# Minibinder edits against a NACHT, LRR and PYD domains-containing protein 14-like target

The binder covered the target's N-terminal tail, the strand that follows it, and one face of the neighbouring helix, a largely hydrophobic surface with a few polar and charged side chains. The target was NACHT, LRR and PYD domains-containing protein 14-like from Elasmobranchii, possibly a single domain of it.

Target sequence: MMGSIQTLSLIGIRLTLIDCGVLSRAIDLCDTIKHLNLWGCHIQCEGLQQLGPGLHKYQELRLENNALADSGVKLLAVALRHPDCKIQKLGLRDIGLTDSCTNYLISALGTNKSLTSLDLGENSLTDRSVPALSYLTRMLPSLTWIGLWENEFSRGGENQLKSLQGTRPGLSVSL

Starting binder, 68 residues: EEKWYNATLVLVEKGGKETLYDTAYDEDEEEEENPTYYDEDGKEVSPDILDGADVELLRARAKLKPAN

Folding the sequences together gives this model.
Amino acid sequence: MMGSIQTLSLIGIRLTLIDCGVLSRAIDLCDTIKHLNLWGCHIQCEGLQQLGPGLHKYQELRLENNALADSGVKLLAVALRHPDCKIQKLGLRDIGLTDSCTNYLISALGTNKSLTSLDLGENSLTDRSVPALSYLTRMLPSLTWIGLWENEFSRGGENQLKSLQGTRPGLSVSL
Amino acid sequence: EEKWYNATLVLVEKGGKETLYDTAYDEDEEEEENPTYYDEDGKEVSPDILDGADVELLRARAKLKPAN
Repeated sequence: MMGSIQTLSLIGIRLTLIDCGVLSRAIDLCDTIKHLNLWGCHIQCEGLQQLGPGLHKYQELRLENNALADSGVKLLAVALRHPDCKIQKLGLRDIGLTDSCTNYLISALGTNKSLTSLDLGENSLTDRSVPALSYLTRMLPSLTWIGLWENEFSRGGENQLKSLQGTRPGLSVSL
Repeated sequence: EEKWYNATLVLVEKGGKETLYDTAYDEDEEEEENPTYYDEDGKEVSPDILDGADVELLRARAKLKPAN
């Protein structure tokens, strides 16, 4: 009568390092979860690292509003490079990203074939990231949506990013 | 379309083995004093699964695929 868990959400639940360990062991025992939402869970990189070995198996991973910083993207790059990576939707709004994360994104996504949606909104990306973001959208053919609103682009940087929609059919850039 | 449930993940350790159960109830309903426990296939199990076990709980919300 009861079904299997497809989407698991811990939105707004504070997860200590110990709780991340419990969560990691619990979800590793559950093969049915496809969508994991950890919005606003106060997860830091140490907690993310405990979850890391299995992250590639989710189709949707929401990590918004956690203080992961650029180091969090470094950890996620391992999952994104995984040959069996299933991640289609990756949410990274308001996690404290700077232009430094783009090197990790380029390295991670050069071989990735699964990612269709990337939300980088509400971070601190500047015009310095525009060349890297432009490169990613050309070299990641599965990508159909990228969220970039509420960063630190100039009007010129935003115009360059929006123009990518005109050169690549099926891509939507949200600013 | 798909419905949210209140769900508690119930990680049970006995004899060096860990097993995952859950308690799930309709988002619009109150939590029961004696919740129903389900295994990972969505099959109801006896609360005796907790007897003599180390138990960890994690509250969550879930969307479910109906049991086969």

All structures and effects on binding described here came from computational prediction, not from experiment. Every edit was made to the binder, and each mutant was compared with the working design, the best one up to that point.

## Threonine in place of Glu40

This mutant ranked better and became the working design. In a binder loop, Glu40 had only brushed the target's Ser4, Leu29 and Cys30, whereas threonine settled against Cys30. A short, uncharged side chain probably suited this mostly nonpolar spot better than a flexible carboxylate.

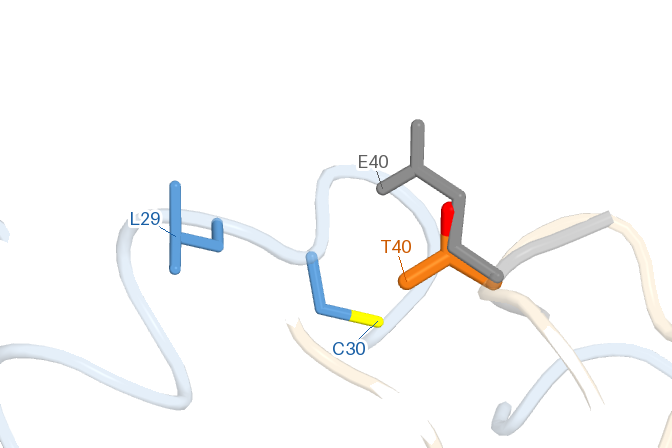
Threonine (orange) in place of Glu40 (gray), with the target's Leu29 and Cys30 (blue). Here and below, any dashes link polar atoms that lie close in one sampled model; a bond that most other predictions lack is treated as absent in the text.

## Glutamate in place of Leu9, phenylalanine in place of Leu20, glutamine in place of Lys63

Together these edits were predicted to be very harmful, and the binder could no longer be placed reliably. Leu9, on its first strand, had rested on the target's Leu8, and Leu20, on its second, on the target's Ala26 and Leu29. Lys63, on the third, had paired its backbone with the target's Gln6 and Thr7. A buried charge or a crowded ring could have been responsible, but neither was tested alone.

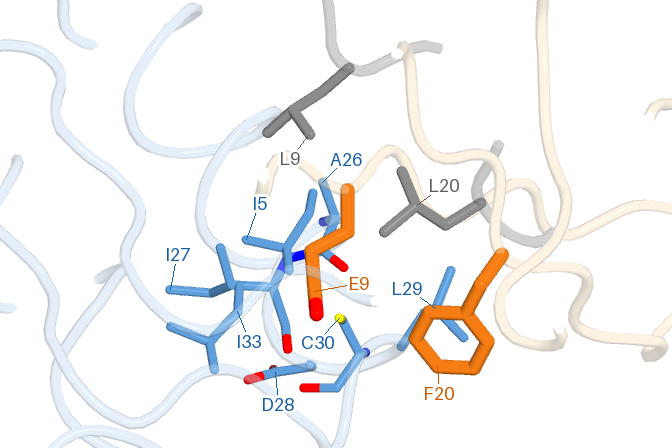
Glutamate in place of Leu9 and phenylalanine in place of Leu20, overlaid on the earlier pose near the target's Ile5, Ala26, Leu29 and Cys30.

## Histidine in place of Leu20, arginine in place of Glu56, methionine in place of Leu64

The mutant ranked far lower, with no dependable binding mode. Leu20 had covered the target's Ala26 and Leu29, Glu56 had met the target's Val22, and Leu64 had lain along the target from Met2 to Ile5. Histidine brought polarity to a greasy patch and arginine reversed a charge, so either was a plausible cause.

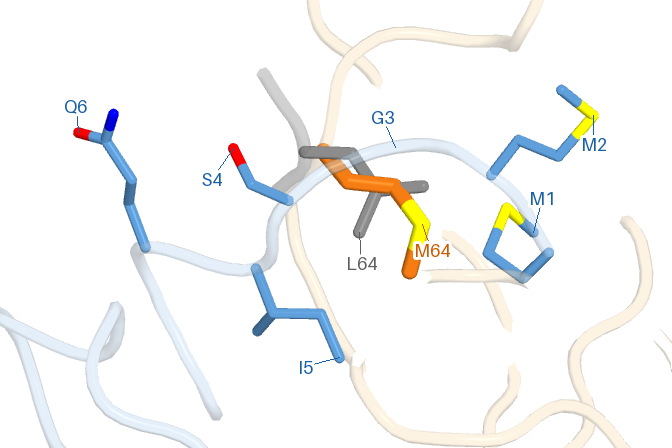
Methionine in place of Leu64, beside target residues Met1 to Gln6.

## Asparagine in place of Pro66

This edit alone gave what was expected to be a much weaker binder, whose position on the target was uncertain. Pro66, in the loop after the third strand, had only grazed the target's Gly3, too little to explain the loss. Its ring may have stiffened the end of the strand.

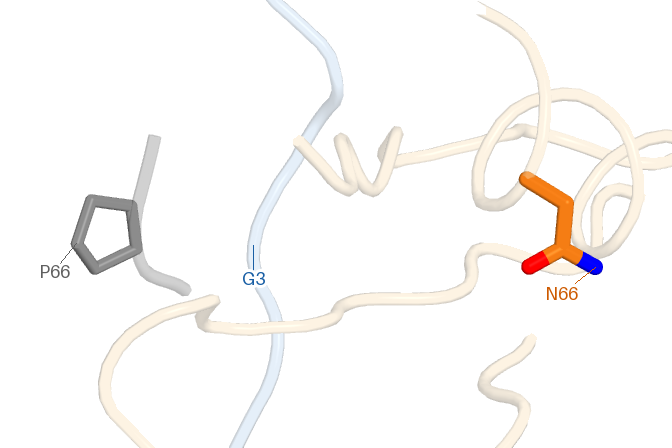
Asparagine in place of Pro66, superimposed on the earlier pose by the target's Gly3.

## Glutamine in place of Leu11, glycine in place of Ala62, tyrosine in place of Lys63

The combination underperformed badly in silico and yielded no trustworthy complex. Leu11, on the first strand, had leaned on the target's Arg25, while Ala62 had met the target's Ile5 and Lys63 its Thr7. Glycine may have loosened the third strand, though its effect could not be separated from the others.

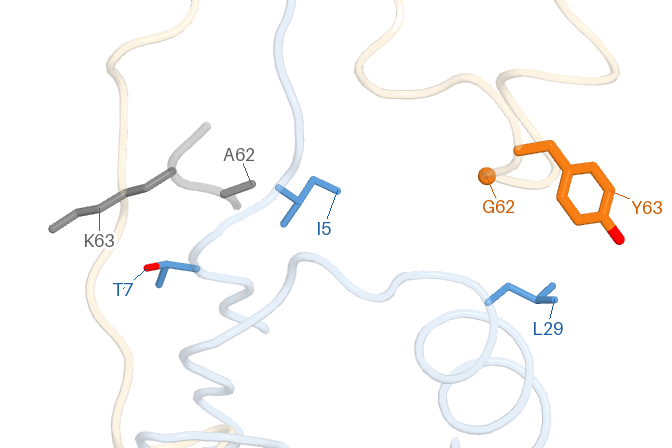
Tyrosine in place of Lys63 and glycine in place of Ala62, overlaid on the earlier pose with the target's Ile5, Thr7 and Leu29.

## Isoleucine in place of Leu11, glycine in place of Ala62, tyrosine in place of Leu64

This mutant ranked far worse. Isoleucine kept the contact with the target's Arg25 and added Ala26 and Leu29, and the binder's Glu18 also reached Leu29. However, glycine only skimmed the target's Ile5, and tyrosine lost the target's Ser4. Gains on the helix apparently did not offset the changes along the third strand.

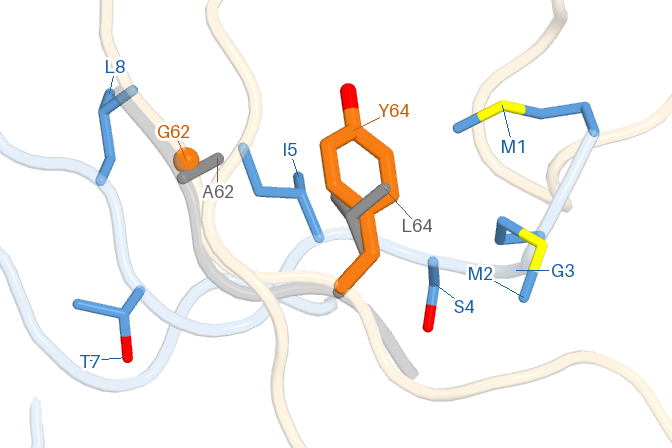
Tyrosine in place of Leu64 and glycine in place of Ala62, along target residues Met1 to Ile5, Thr7 and Leu8.

## Phenylalanine in place of Arg61

On its own, this edit was predicted to be severely harmful and left the pose unresolved. Arg61, on the third strand, had hydrogen-bonded to the target's Ser9 backbone to backbone. Phenylalanine could in principle do the same, so the contacts did not explain the result.

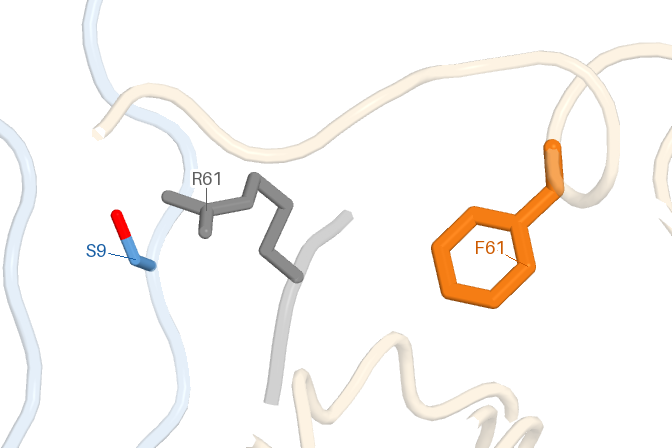
Phenylalanine in place of Arg61, superimposed on the earlier pose beside the target's Ser9.

## Valine in place of Glu13, tyrosine in place of Asp22, phenylalanine in place of Leu64

The mutant ranked far better, and all three edits entered the working design. Asp22, on the second strand, had hardly reached the target's Ile5. Tyrosine lay against both Ile5 and Met2 and hydrogen-bonded to the backbone of the target's Gly3. Phenylalanine retained leucine's contacts from Met2 to Ile5, and valine, on the first strand, came lightly against the target's Arg25. The binder's Ala62 lost its contact with Ile5.

Tyrosine was the likeliest contributor, since its ring could cover hydrophobic side chains while its hydroxyl satisfied the backbone, but no edit was isolated.

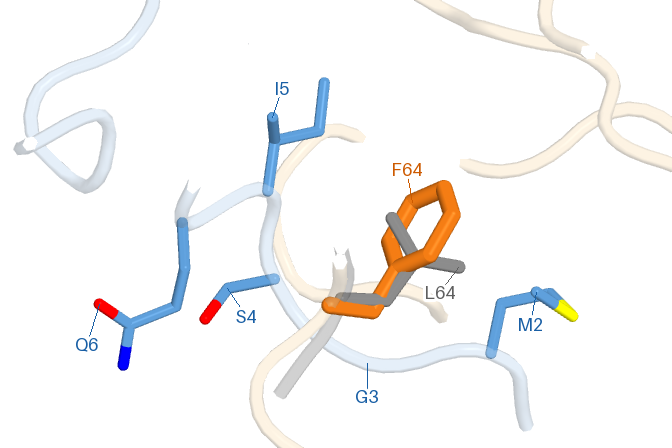
Phenylalanine in place of Leu64, beside target residues Met2 to Gln6.

## Isoleucine in place of Thr8, isoleucine in place of Thr23, glutamate in place of Asp48

These edits were predicted to be harmless but brought no gain, and were not kept. None of the positions, on the first strand, the second strand and a loop respectively, touched the target consistently before or after.

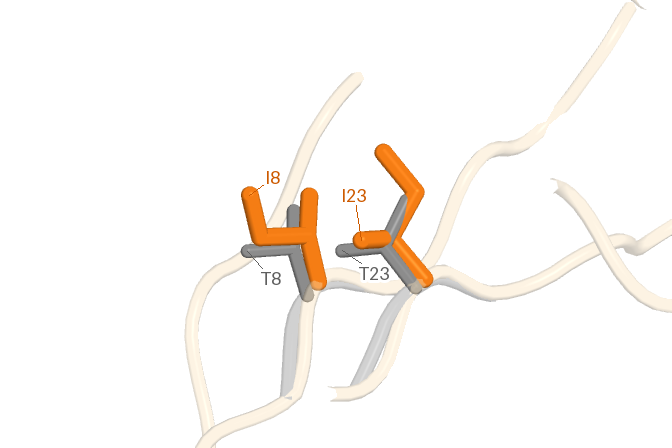
Isoleucine in place of Thr8 and of Thr23, with no target residue near enough to draw.

## Methionine in place of Tyr22, valine in place of Asp41, glutamine in place of Pro66

This set ranked lower. Methionine held the target's Ile5 but gave up Met2 and the hydrogen bond to Gly3, which may account for the drop. The binder's Ala62 regained Ile5, and both loop positions, 41 and 66, remained only loosely in touch with the target's tail.

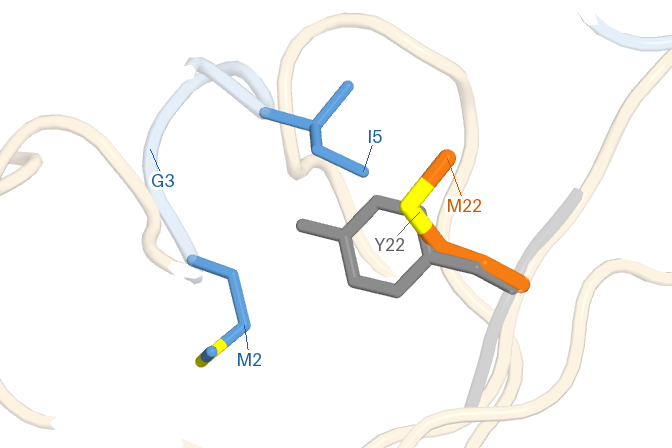
Methionine in place of Tyr22, with the target's Met2, Gly3 and Ile5.

## Serine in place of Glu18, valine in place of Tyr22, glycine in place of Ala24

These second-strand edits produced what was expected to be a far weaker binder. Serine removed the salt bridge to the target's Arg25, and valine reached the target's Ile5 but neither Met2 nor Gly3. Glycine, like alanine, was marginal to the target's Met2. Losing anchors on both helix and tail could explain the size of the fall.

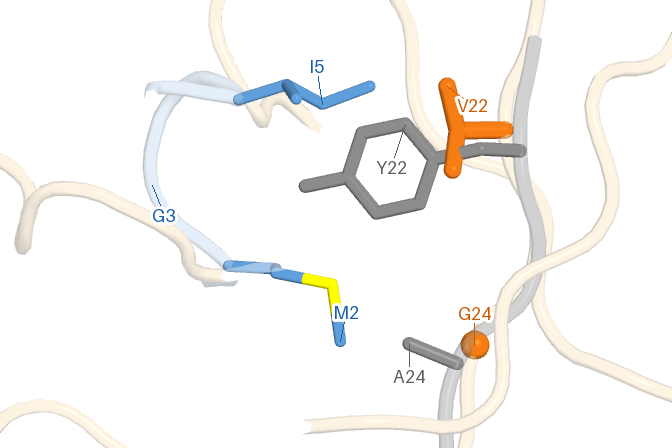
Valine in place of Tyr22 and glycine in place of Ala24, near the target's Met2, Gly3 and Ile5.

## Lysine in place of Gly42

The mutant underperformed in silico. Gly42, in a loop, had formed backbone hydrogen bonds with the target's Met2 and Gly3, which lysine merely lay against. The binder's Tyr22 also lost Met2 and its bond to Gly3, although Lys65 gained a backbone bond there. A side chain at position 42 seemingly disturbed the close fit between loop and tail.

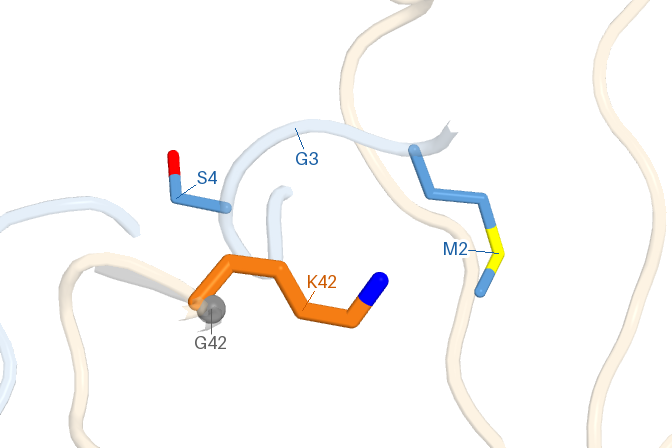
Lysine in place of Gly42, with the target's Met2, Gly3 and Ser4.

## Threonine in place of Tyr22, phenylalanine in place of Gly42, proline in place of Lys65

Together these ranked far worse. Threonine kept only a faint contact with the target's Ile5, and phenylalanine touched the target's Met2 without glycine's backbone bonds. Proline, which has no amide hydrogen, lost the third strand's pairing with the target's Ser4. The binder's Tyr38, Ala60 and Phe64 also shed contacts, and a new salt bridge from Glu56 to the target's Arg25 evidently did not compensate.

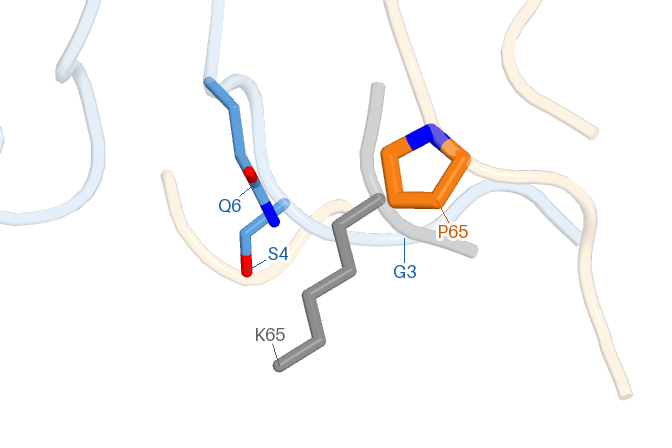
Proline in place of Lys65, beside the target's Gly3, Ser4 and Gln6.

## Glutamine in place of Glu56

This third-strand edit was predicted to be harmful. Glutamine still met the target's Val22, and the binder's Leu58 gained the target's Leu10, so packing offered no explanation. The negative charge may have mattered, with the target's Arg25 nearby.

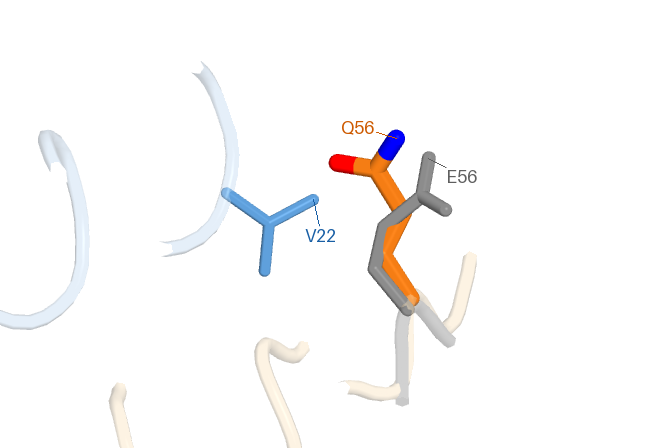
Glutamine in place of Glu56, next to the target's Val22.

## Aspartate in place of Gly15

The ranking was essentially unchanged, and the edit was not adopted. Neither residue made lasting contact with the target from this loop.

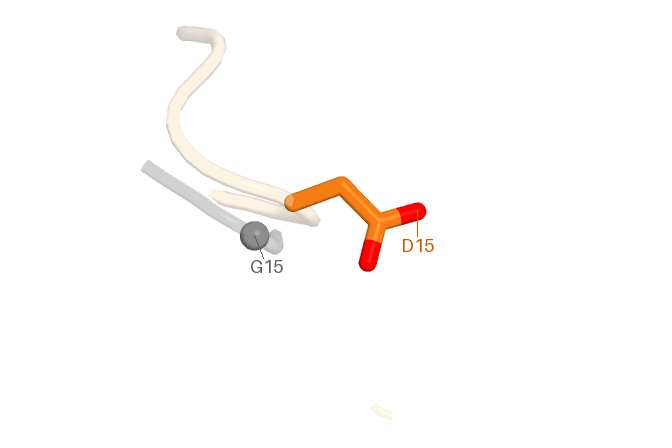
Aspartate in place of Gly15, with no target residue close enough to show.

## The final design

The best design carried Val13, Tyr22, Thr40 and Phe64. It ranked far better than the start, and its interface was predicted with confidence.

Final binder: EEKWYNATLVLVVKGGKETLYYTAYDEDEEEEENPTYYDTDGKEVSPDILDGADVELLRARAKFKPAN

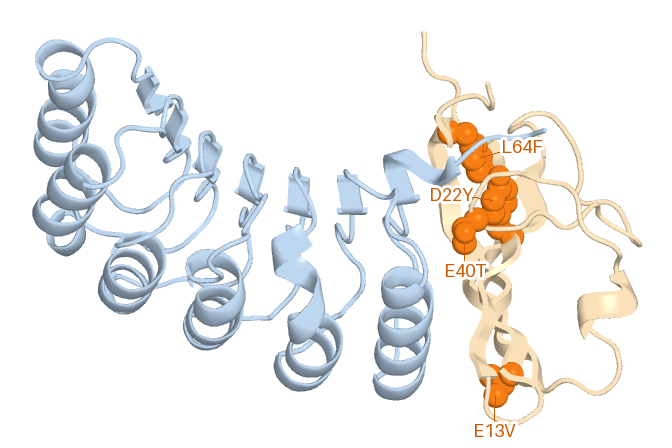
The final complex, with the target pale blue, the binder pale orange and side chains that differ from the start as orange spheres.

## What the target wanted from a binder

The predictions favored a strand that paired with the target's backbone at Ser4, Gln6, Thr7 and Ser9, through binder positions 61, 63 and 65. Around the target's tail, they favored tyrosine at binder position 22, phenylalanine at 64 and glycine at 42, although the aromatics were introduced only in combination. Along the target's helix, the favored design used leucines at 11, 20 and 58, glutamates at 18 and 56 near the target's Arg25, and a small uncharged threonine at 40. Its Leu9 and Ala60 covered the target's Leu8.

The clearest things to avoid, each predicted to be harmful alone, were lysine at 42, glutamine at 56, phenylalanine at 61 and asparagine at 66. Mutants that removed Tyr22, replaced Leu20, or put glycine at 62 or proline at 65 also ranked lower, always alongside other edits.